The target was a bacterial conjugal transfer protein.

Target sequence: MYELRVQIEAVPTVEGDILSAWFTLPIDEELFSERLGVDAESNDYRITEKELPFAEEVDEDTTVDRLNDFYYTYESLPADLKEDYGELMCHFTSLEELHQHRHDIIHYSWCKNMADVAKHLLDNDPAFAEIDERLVRYFNFEAYGQYLDDNGKFIETEHGIYELP

Starting minibinder: QRPSLREEKLRVLRKEFKDEDIRRRLARLLENGDDDDDDDLLDIVLFFLNFILDFQRRFRERRRRRRRGGRGRRRR

The predicted pose of the binder on its target:
């Protein structure tokens, strides 16, 4: 479990040491002003370090409001998507896009390969239950899993198979 | 008889079963069309093949709806 935090420095005016501090997300704007001496709604600070799963969304000019927005977006993701965030983000352009599609992603957490996915999908089709057991016994789920993989968008993680929109 | 439909069914049969004896036996049933003694087995095979083709059609349609975004989204 990652602690979601950033290090932020106040941009120096004309005098004094550079103030910096680590903040856990979401950032409380009153605490921010207390520790850095600058207004969270100003541009008088920079993000210097990041410990975030969504670090690629954050640059040195990202505002406190934007950081908190990213935090709430990320925390609203289903837990399994958060666990596989890095691999899932290879297939989306942004955290916002992943979030927009979060309910379109199907997680076959019990499936280790596409043959498992094929069996699951067929077992949940009522018409498949009417197929003679002799045919089902010799059905090549591996070949059918390859068909699904060729005609769909699936990724494998250590937590199973995800079907992406 | 329409060779493209029969050829498609034979292709599905050869692809979807892992036991060569089963594939060969079922393929012979489709080629010979024995009406007298094997009607039940032929009916079983034909039901299976029609199911597979229909499932593939439904899966492709589901993918098409999902790629269009928003519309037909699961849980939305």
């Amino acid at each position: 479990m990652y602690e979601l935090r950033v290090q932020i420095e106040a941009v120096p005016t004309v005098e004094g040491d550079i103030l910096s501090a680590w903040f856990t997300l979401p950032i409380d704007e009153e605490l921010f002003s207390e520790r850095l001496g600058v207004d969270a709604e100003s541009n008088d600070y920079r993000i210097t370090e990041k410990e975030l799963p969504f670090a690629e969304e954050v640059d040195e000019d990202t505002t406190v409001d934007r950081l908190n927005d990213f935090y709430y977006t990320y925390e609203s993701l289903p837990a399994d998507l958060k666990e596989d965030y890095g691999e899932l983000m290879c297939h989306f352009t942004s955290l916002e896009e992943l979030h927009q599609h979060r309910h379109d992603i199907i997680h076959y957490s019990w499936c280790k390969n596409m043959a498992d996915v094929a069996k699951h999908l067929l077992d949940n089709d009522p018409a498949f239950a009417e197929i003679d057991e002799r045919l089902v016994r010799y059905f090549n789920f591996e070949a059918y899993g390859q068909y699904l993989d060729d005609n769909g968008k699936f990724i494998e993680t250590e937590h199973g198979i995800y079907e992406l929109p | 008889q329409r060779p493209s439909l029969r050829e498609e069914k034979l292709r599905v049969l050869r692809k979807e079963f892992k036991d060569e004896d089963i594939r060969r036996r079922l393929a012979r049933l489709l080629e010979n069309g024995d009406d007298d003694d094997d009607d039940d087995l032929l009916d079983i095979v034909l039901f299976f093949l029609n199911f597979i083709l229909d499932f593939q059609r439904r899966f492709r349609e589901r993918r098409r709806r999902r790629r269009r975004g928003g519309r037909g989204r699961r849980r939305r």

All structures and outcomes here were predicted by computation, and none was checked by experiment.

## Step 1: Positions 15 and 62

The binder substitutions p.Lys15Glu (helix 1) and p.Arg62Phe (helix 3) were together computed to be unfavorable. Lys15 had only grazed the target, whereas Arg62 had formed a salt bridge with target Glu163, which phenylalanine cannot do. That loss may explain why the variant had no reliable pose, although neither substitution was tested alone. The start remained the running best.

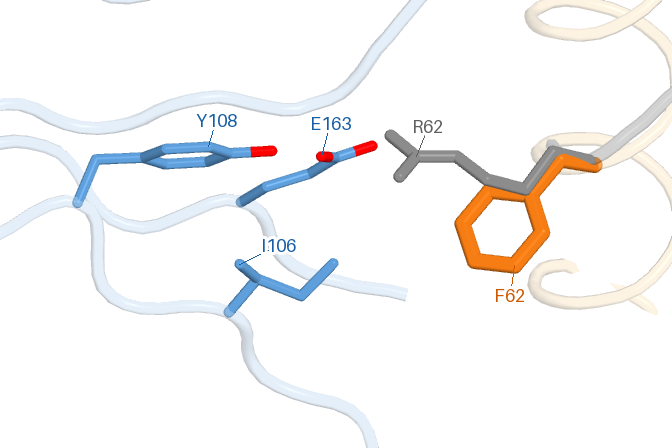
Substitution p.Arg62Phe, with the old side chain gray, the new one orange, and target Ile106, Tyr108 and Glu163 blue. Throughout, dashed lines are the polar contacts of just the one model drawn; the text goes by what most predictions agree on, which may be fewer bonds.

## Step 2: Position 73

In the binder's tail, p.Arg73Asn was computed to be neutral and was not kept. Neither side chain held a lasting contact with the target.

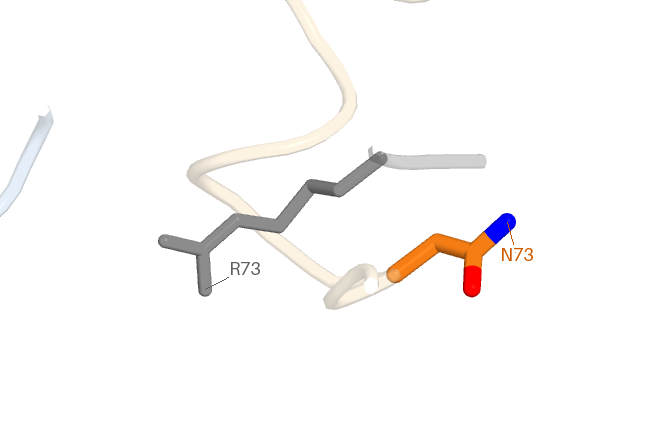
Substitution p.Arg73Asn, with the old binder overlaid on the new pose and no target residue nearby.

## Step 3: Positions 22 and 48

Pairing p.Ile22Trp (helix 2) with p.Phe48Ile (helix 3) was computed to be unfavorable, so both were dropped. Ile22 had rested against target Tyr138, and Phe48 against target Ile131, Leu135 and Phe139. The variant could not be placed with confidence, perhaps because one site gained too much bulk or the other lost hydrophobic surface.

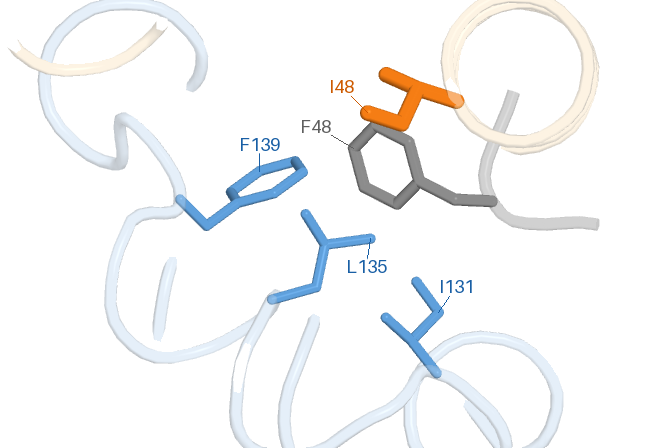
Substitution p.Phe48Ile beside target Ile131, Leu135 and Phe139.

## Step 4: Position 76

At the binder's C terminus, p.Arg76Asn was computed to be neutral and was set aside. Neither residue engaged the target steadily, and a new contact between binder Lys18 and target Phe139 brought no evident benefit.

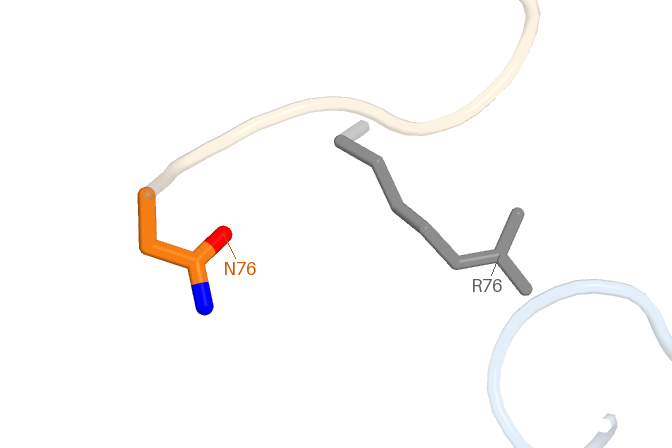
Substitution p.Arg76Asn, with the old binder overlaid on the new pose and no target residue nearby.

## Step 5: Positions 52 and 73

Together, p.Ile52Leu (helix 3) and p.Arg73Leu (tail) were computed to be neutral, leaving the running best unchanged. Leu52, as large and nonpolar as isoleucine, still met target Phe139 and Tyr144. Binder position 73 stayed disengaged.

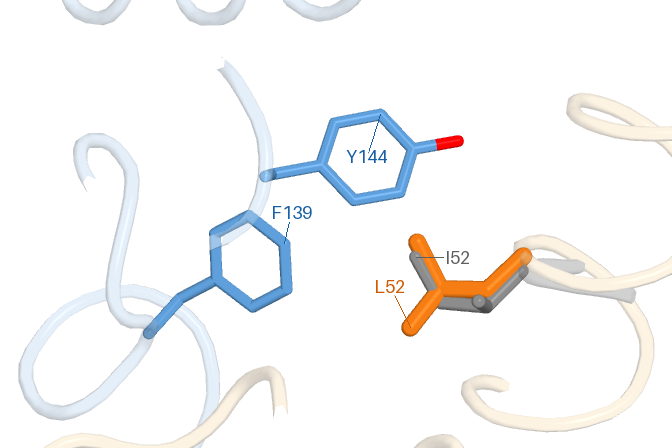
Substitution p.Ile52Leu beside target Phe139 and Tyr144.

## Step 6: Position 56

The helix 3 substitution p.Gln56Met was computed to be favorable and entered the running best. Gln56 had touched target Tyr144 and Tyr147, while Met56 lay against Tyr147, Leu148 and Asn151. A flexible, nonpolar side chain probably suited this largely hydrophobic patch better than an amide. Other contacts shifted too: binder Ile52 reached target Tyr147, while binder Glu16 lost its backbone hydrogen bond with target Asn140.

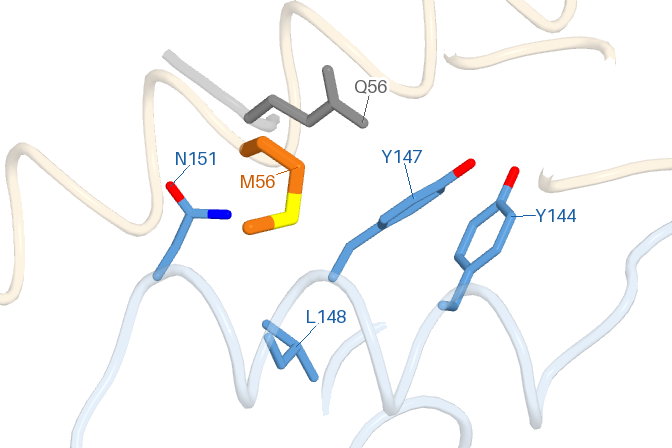
Substitution p.Gln56Met among target Tyr144, Tyr147, Leu148 and Asn151.

## Step 7: Positions 58 and 67

Combining p.Arg58Lys and p.Arg67Ile in helix 3 was computed to be strongly unfavorable, and neither was kept. Arg58 had formed a salt bridge with target Asp125, and Arg67 had leaned on target Pro165. No dependable pose emerged. Lysine retains the charge but lacks arginine's reach and forked hydrogen-bonding group, which may have mattered, though Ile67 could equally have been responsible.

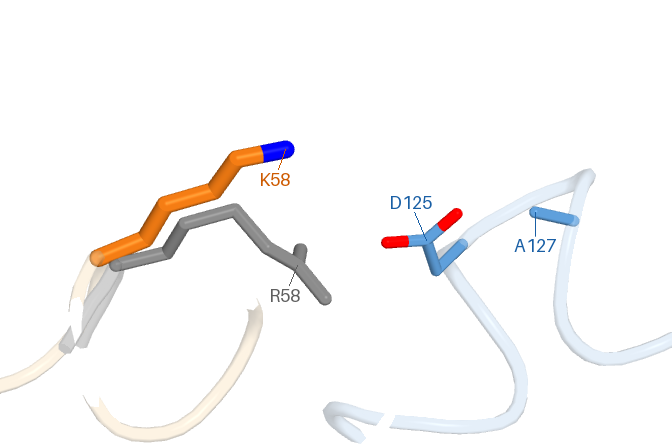
Substitution p.Arg58Lys near target Asp125 and Ala127.

## Step 8: Position 12

In helix 1, p.Val12Ser was computed to be unfavorable and was discarded. Val12 had no stable target contact, so the contacts did not explain the variant's uncertain pose. A small polar residue may have weakened the binder's own packing.

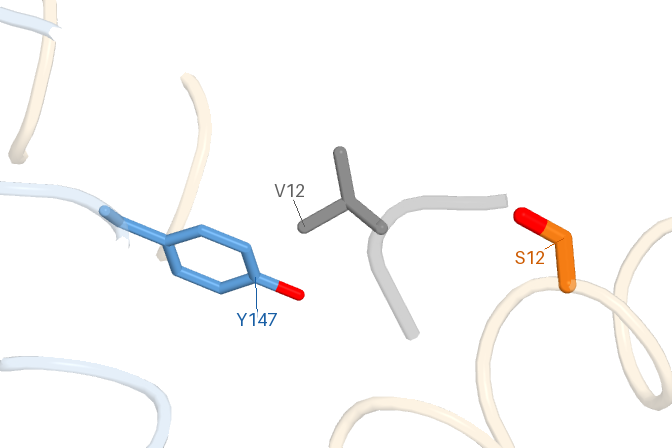
Substitution p.Val12Ser near target Tyr147, with the variant overlaid on the earlier pose.

## Step 9: Positions 16 and 25

The charge reversals p.Glu16Arg (helix 1) and p.Arg25Glu (helix 2) were jointly computed to be unfavorable and were dropped. Glu16 had lain against target Tyr144, and Arg25 against target Tyr138. Neither had formed a salt bridge with the target, and without a trustworthy new pose the cause remained unclear.

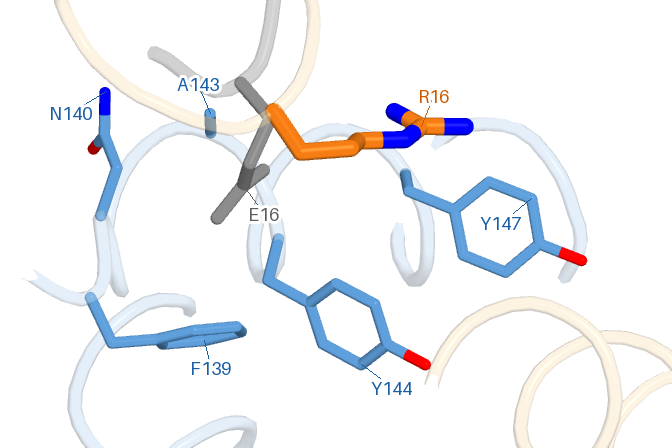
Substitution p.Glu16Arg near target Phe139, Tyr144 and Tyr147.

## Step 10: Positions 15 and 16

The helix 1 pair p.Lys15Arg and p.Glu16Phe was computed to be strongly favorable, and both joined the running best. Arg15 preserved lysine's contact with target Tyr147 and added a salt bridge to Asp150. Where Glu16 had met only target Tyr144, Phe16 nestled among Phe139, Ala143, Tyr144 and Tyr147 and restored the backbone hydrogen bond with Asn140. Binder Lys18 also regained a backbone hydrogen bond with target Tyr138.

A ring plausibly matched this aromatic patch better than a carboxylate, which is costly to bury, but the credit belonged to the pair.

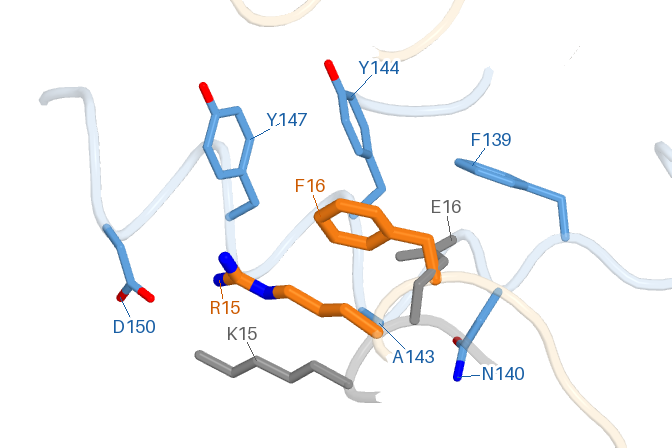
Substitutions p.Glu16Phe and p.Lys15Arg with target Phe139, Asn140, Ala143, Tyr144, Tyr147 and Asp150.

## Step 11: Positions 44 and 63

Made together in helix 3, p.Ile44Lys and p.Arg63Gln were computed to be favorable and were carried forward. Ile44 had touched target Asp132 and Leu135. Lys44 gave up Leu135 but formed a salt bridge with Asp132, despite the like charge of nearby target Arg134.

Gln63 stayed against target Gly152 but lost arginine's salt bridge to Glu163 and its hydrogen bond to the Leu164 backbone, which binder Arg66 took over. The new bonds may have outweighed these losses.

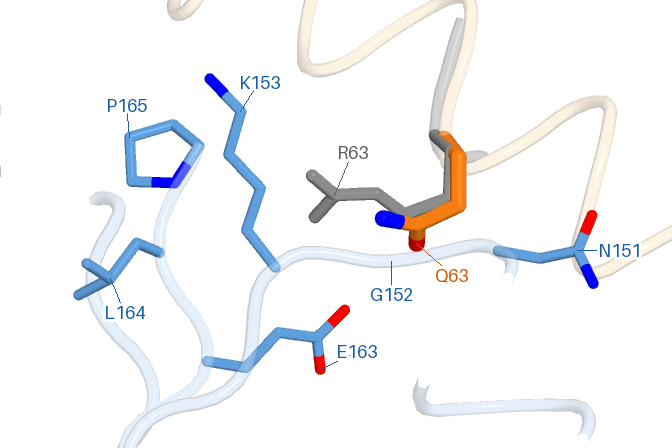
Substitution p.Arg63Gln near target Gly152, Glu163 and Leu164.

## Step 12: Position 60

The effect of p.Arg60Glu in helix 3 was computed to be neutral, so the running best stood. Arg60 had merely brushed target Tyr147 and Asn151, whereas Glu60 packed against Tyr147 and hydrogen-bonded to it. Binder Arg66, however, lost its salt bridge with target Glu163, possibly cancelling the gain.

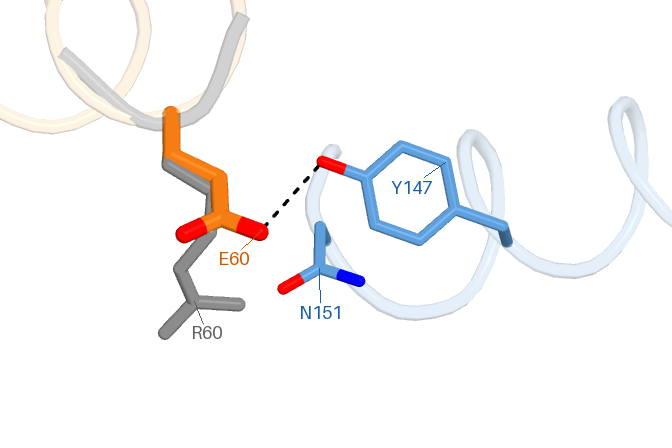
Substitution p.Arg60Glu beside target Tyr147 and Asn151.

## Step 13: Positions 16 and 41

A variant carrying p.Phe16Tyr (helix 1) and p.Leu41Ala (helix 3) was computed to be unfavorable and was set aside. Tyr16 reproduced phenylalanine's contacts, but binder Arg15 slipped off target Tyr147, and Ala41 lost leucine's faint touch on target Leu135. Either the added hydroxyl or the shortened side chain could have carried the cost.

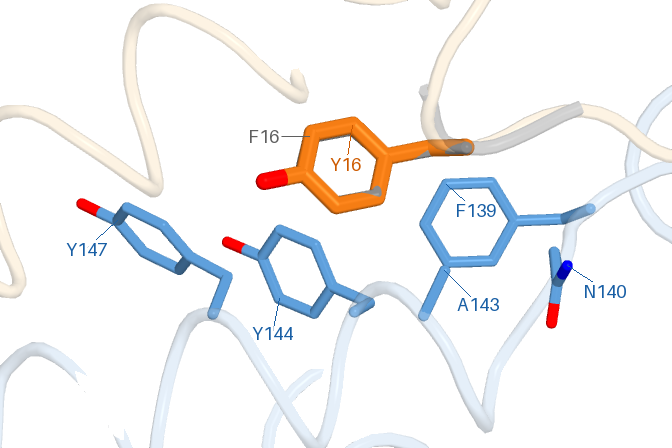
Substitution p.Phe16Tyr among target Phe139, Tyr144 and Tyr147.

## Step 14: Positions 22 and 44

When p.Ile22Ala (helix 2) accompanied the reversion p.Lys44Ile (helix 3), the result was computed to be unfavorable and was not kept. Ala22 still reached target Tyr138. Ile44 recovered target Leu135 but forfeited the Asp132 salt bridge, and binder Phe48 lost touch with target Phe128 and Val136. This was consistent with a useful charge at position 44, although the smaller Ala22 may also have contributed.

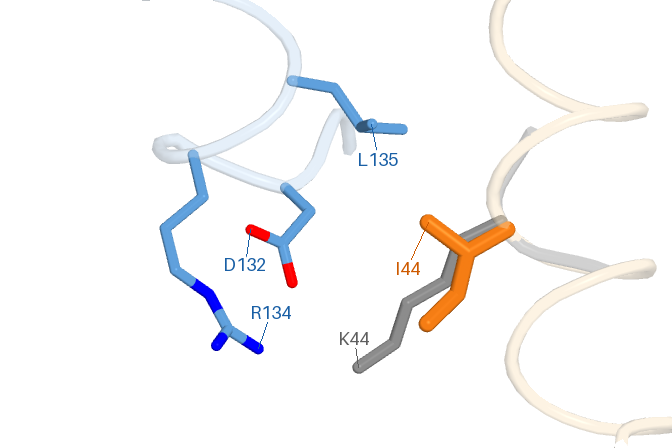
Substitution p.Lys44Ile beside target Asp132, Arg134 and Leu135.

## Step 15: Position 48

On its own, p.Phe48Met in helix 3 was computed to be neutral, and Phe48 stayed. Methionine held on to target Ile131, Leu135 and Phe139 while losing Phe128 and Val136, suggesting that covering the middle of this hydrophobic patch was enough.

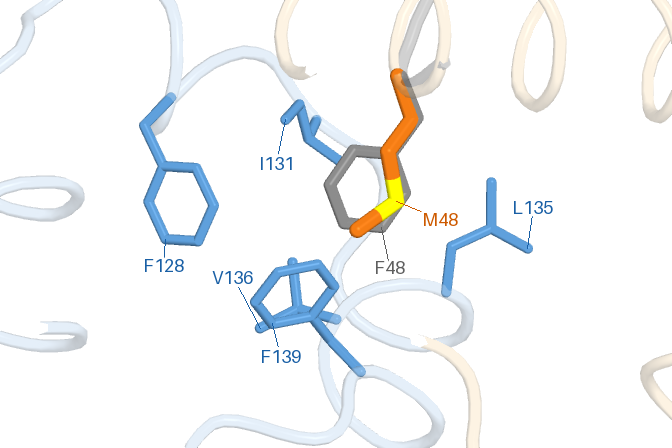
Substitution p.Phe48Met among target Phe128, Ile131, Leu135, Val136 and Phe139.

## Step 16: Positions 48 and 71

Repeating p.Phe48Met alongside p.Arg71Lys in the tail was also computed to be neutral, and neither was adopted. Met48 made the same contacts as in the previous step, and binder position 71 found no steady partner with either residue.

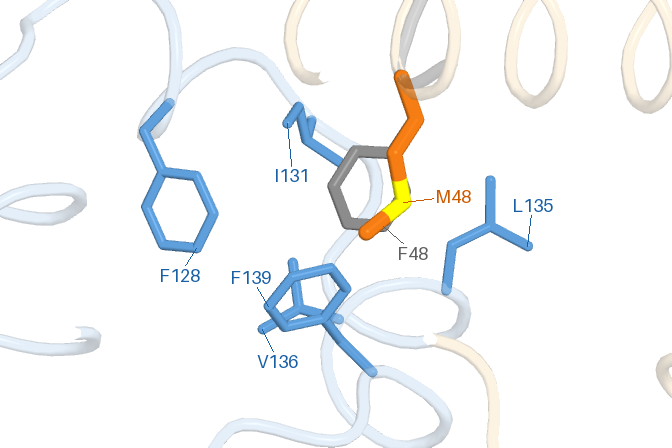
Substitution p.Phe48Met near target Ile131, Leu135 and Phe139.

## Step 17: Position 22

In helix 2, p.Ile22Leu was computed to be unfavorable, so Ile22 remained. Both isomers rested against target Tyr138, leaving the result unexplained by contacts. Isoleucine's branching close to the backbone may have fitted the space better.

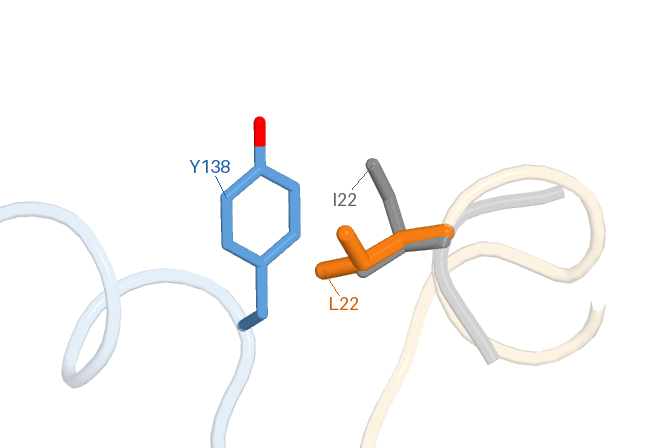
Substitution p.Ile22Leu beside target Tyr138.

## Step 18: Positions 16 and 66

The combination of p.Phe16Arg (helix 1) and p.Arg66Ala (helix 3) was computed to be strongly unfavorable and was discarded. Phe16 had occupied the target's aromatic patch. Arg66 had formed a salt bridge with target Glu163 and hydrogen bonds to the backbones of Asp104, Glu163 and Leu164. The variant lacked a credible pose, plausibly because a charge replaced the ring and alanine could not supply those polar bonds.

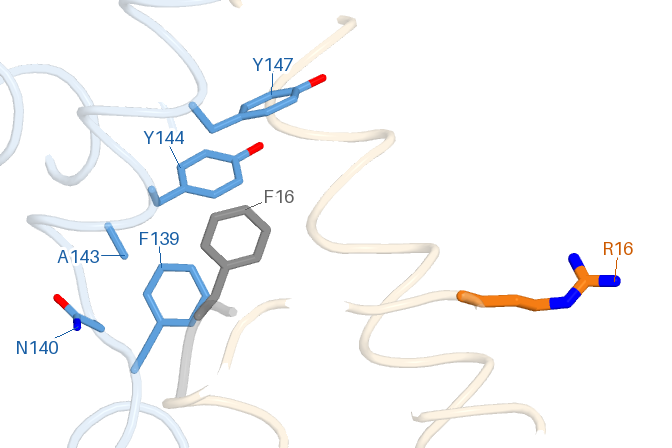
Substitution p.Phe16Arg near target Phe139, Tyr144 and Tyr147, with the variant overlaid on the earlier pose.

## What the predictions favored

The overall best design came from step 11 and carried p.Lys15Arg, p.Glu16Phe, p.Ile44Lys, p.Gln56Met and p.Arg63Gln. It was computed to be far more favorable than the start, with a confidently predicted interface.

Final sequence: QRPSLREEKLRVLRRFFKDEDIRRRLARLLENGDDDDDDDLLDKVLFFLNFILDFMRRFRERQRRRRRGGRGRRRR

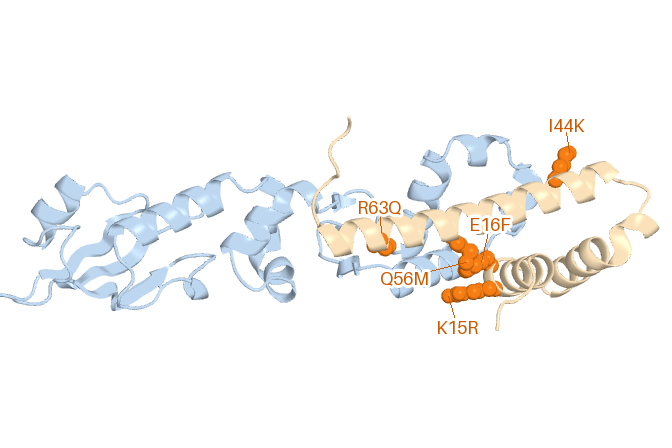
The final complex, with the target pale blue, the binder pale orange and the substituted side chains as orange spheres.

The predictions favored a hydrophobic center built on binder helix 3. Phe47, Phe48, Phe51, Ile52, Phe55 and Phe59 covered a target surface including Leu122, Ile131, Phe139 and Leu148. Methionine was preferred to glutamine at binder position 56 and tolerated at 48. Alongside, binder Phe16 met the target's aromatic patch, Ile22 rested on target Tyr138, and backbone hydrogen bonds secured target Tyr138 and Asn140.

Around this center, the favored design set positive side chains against the target's acids: Arg15 with Asp150, Lys44 with Asp132, Arg58 with Asp125, and Arg62 and Arg66 with Glu163.

The predictions argued against serine at binder position 12 and leucine at 22. On the weaker evidence of paired substitutions, they also discouraged arginine at 16, tryptophan or alanine at 22, and replacing Arg58, Arg62 or Arg66. Changes at tail positions 71, 73 and 76 offered no predicted gain.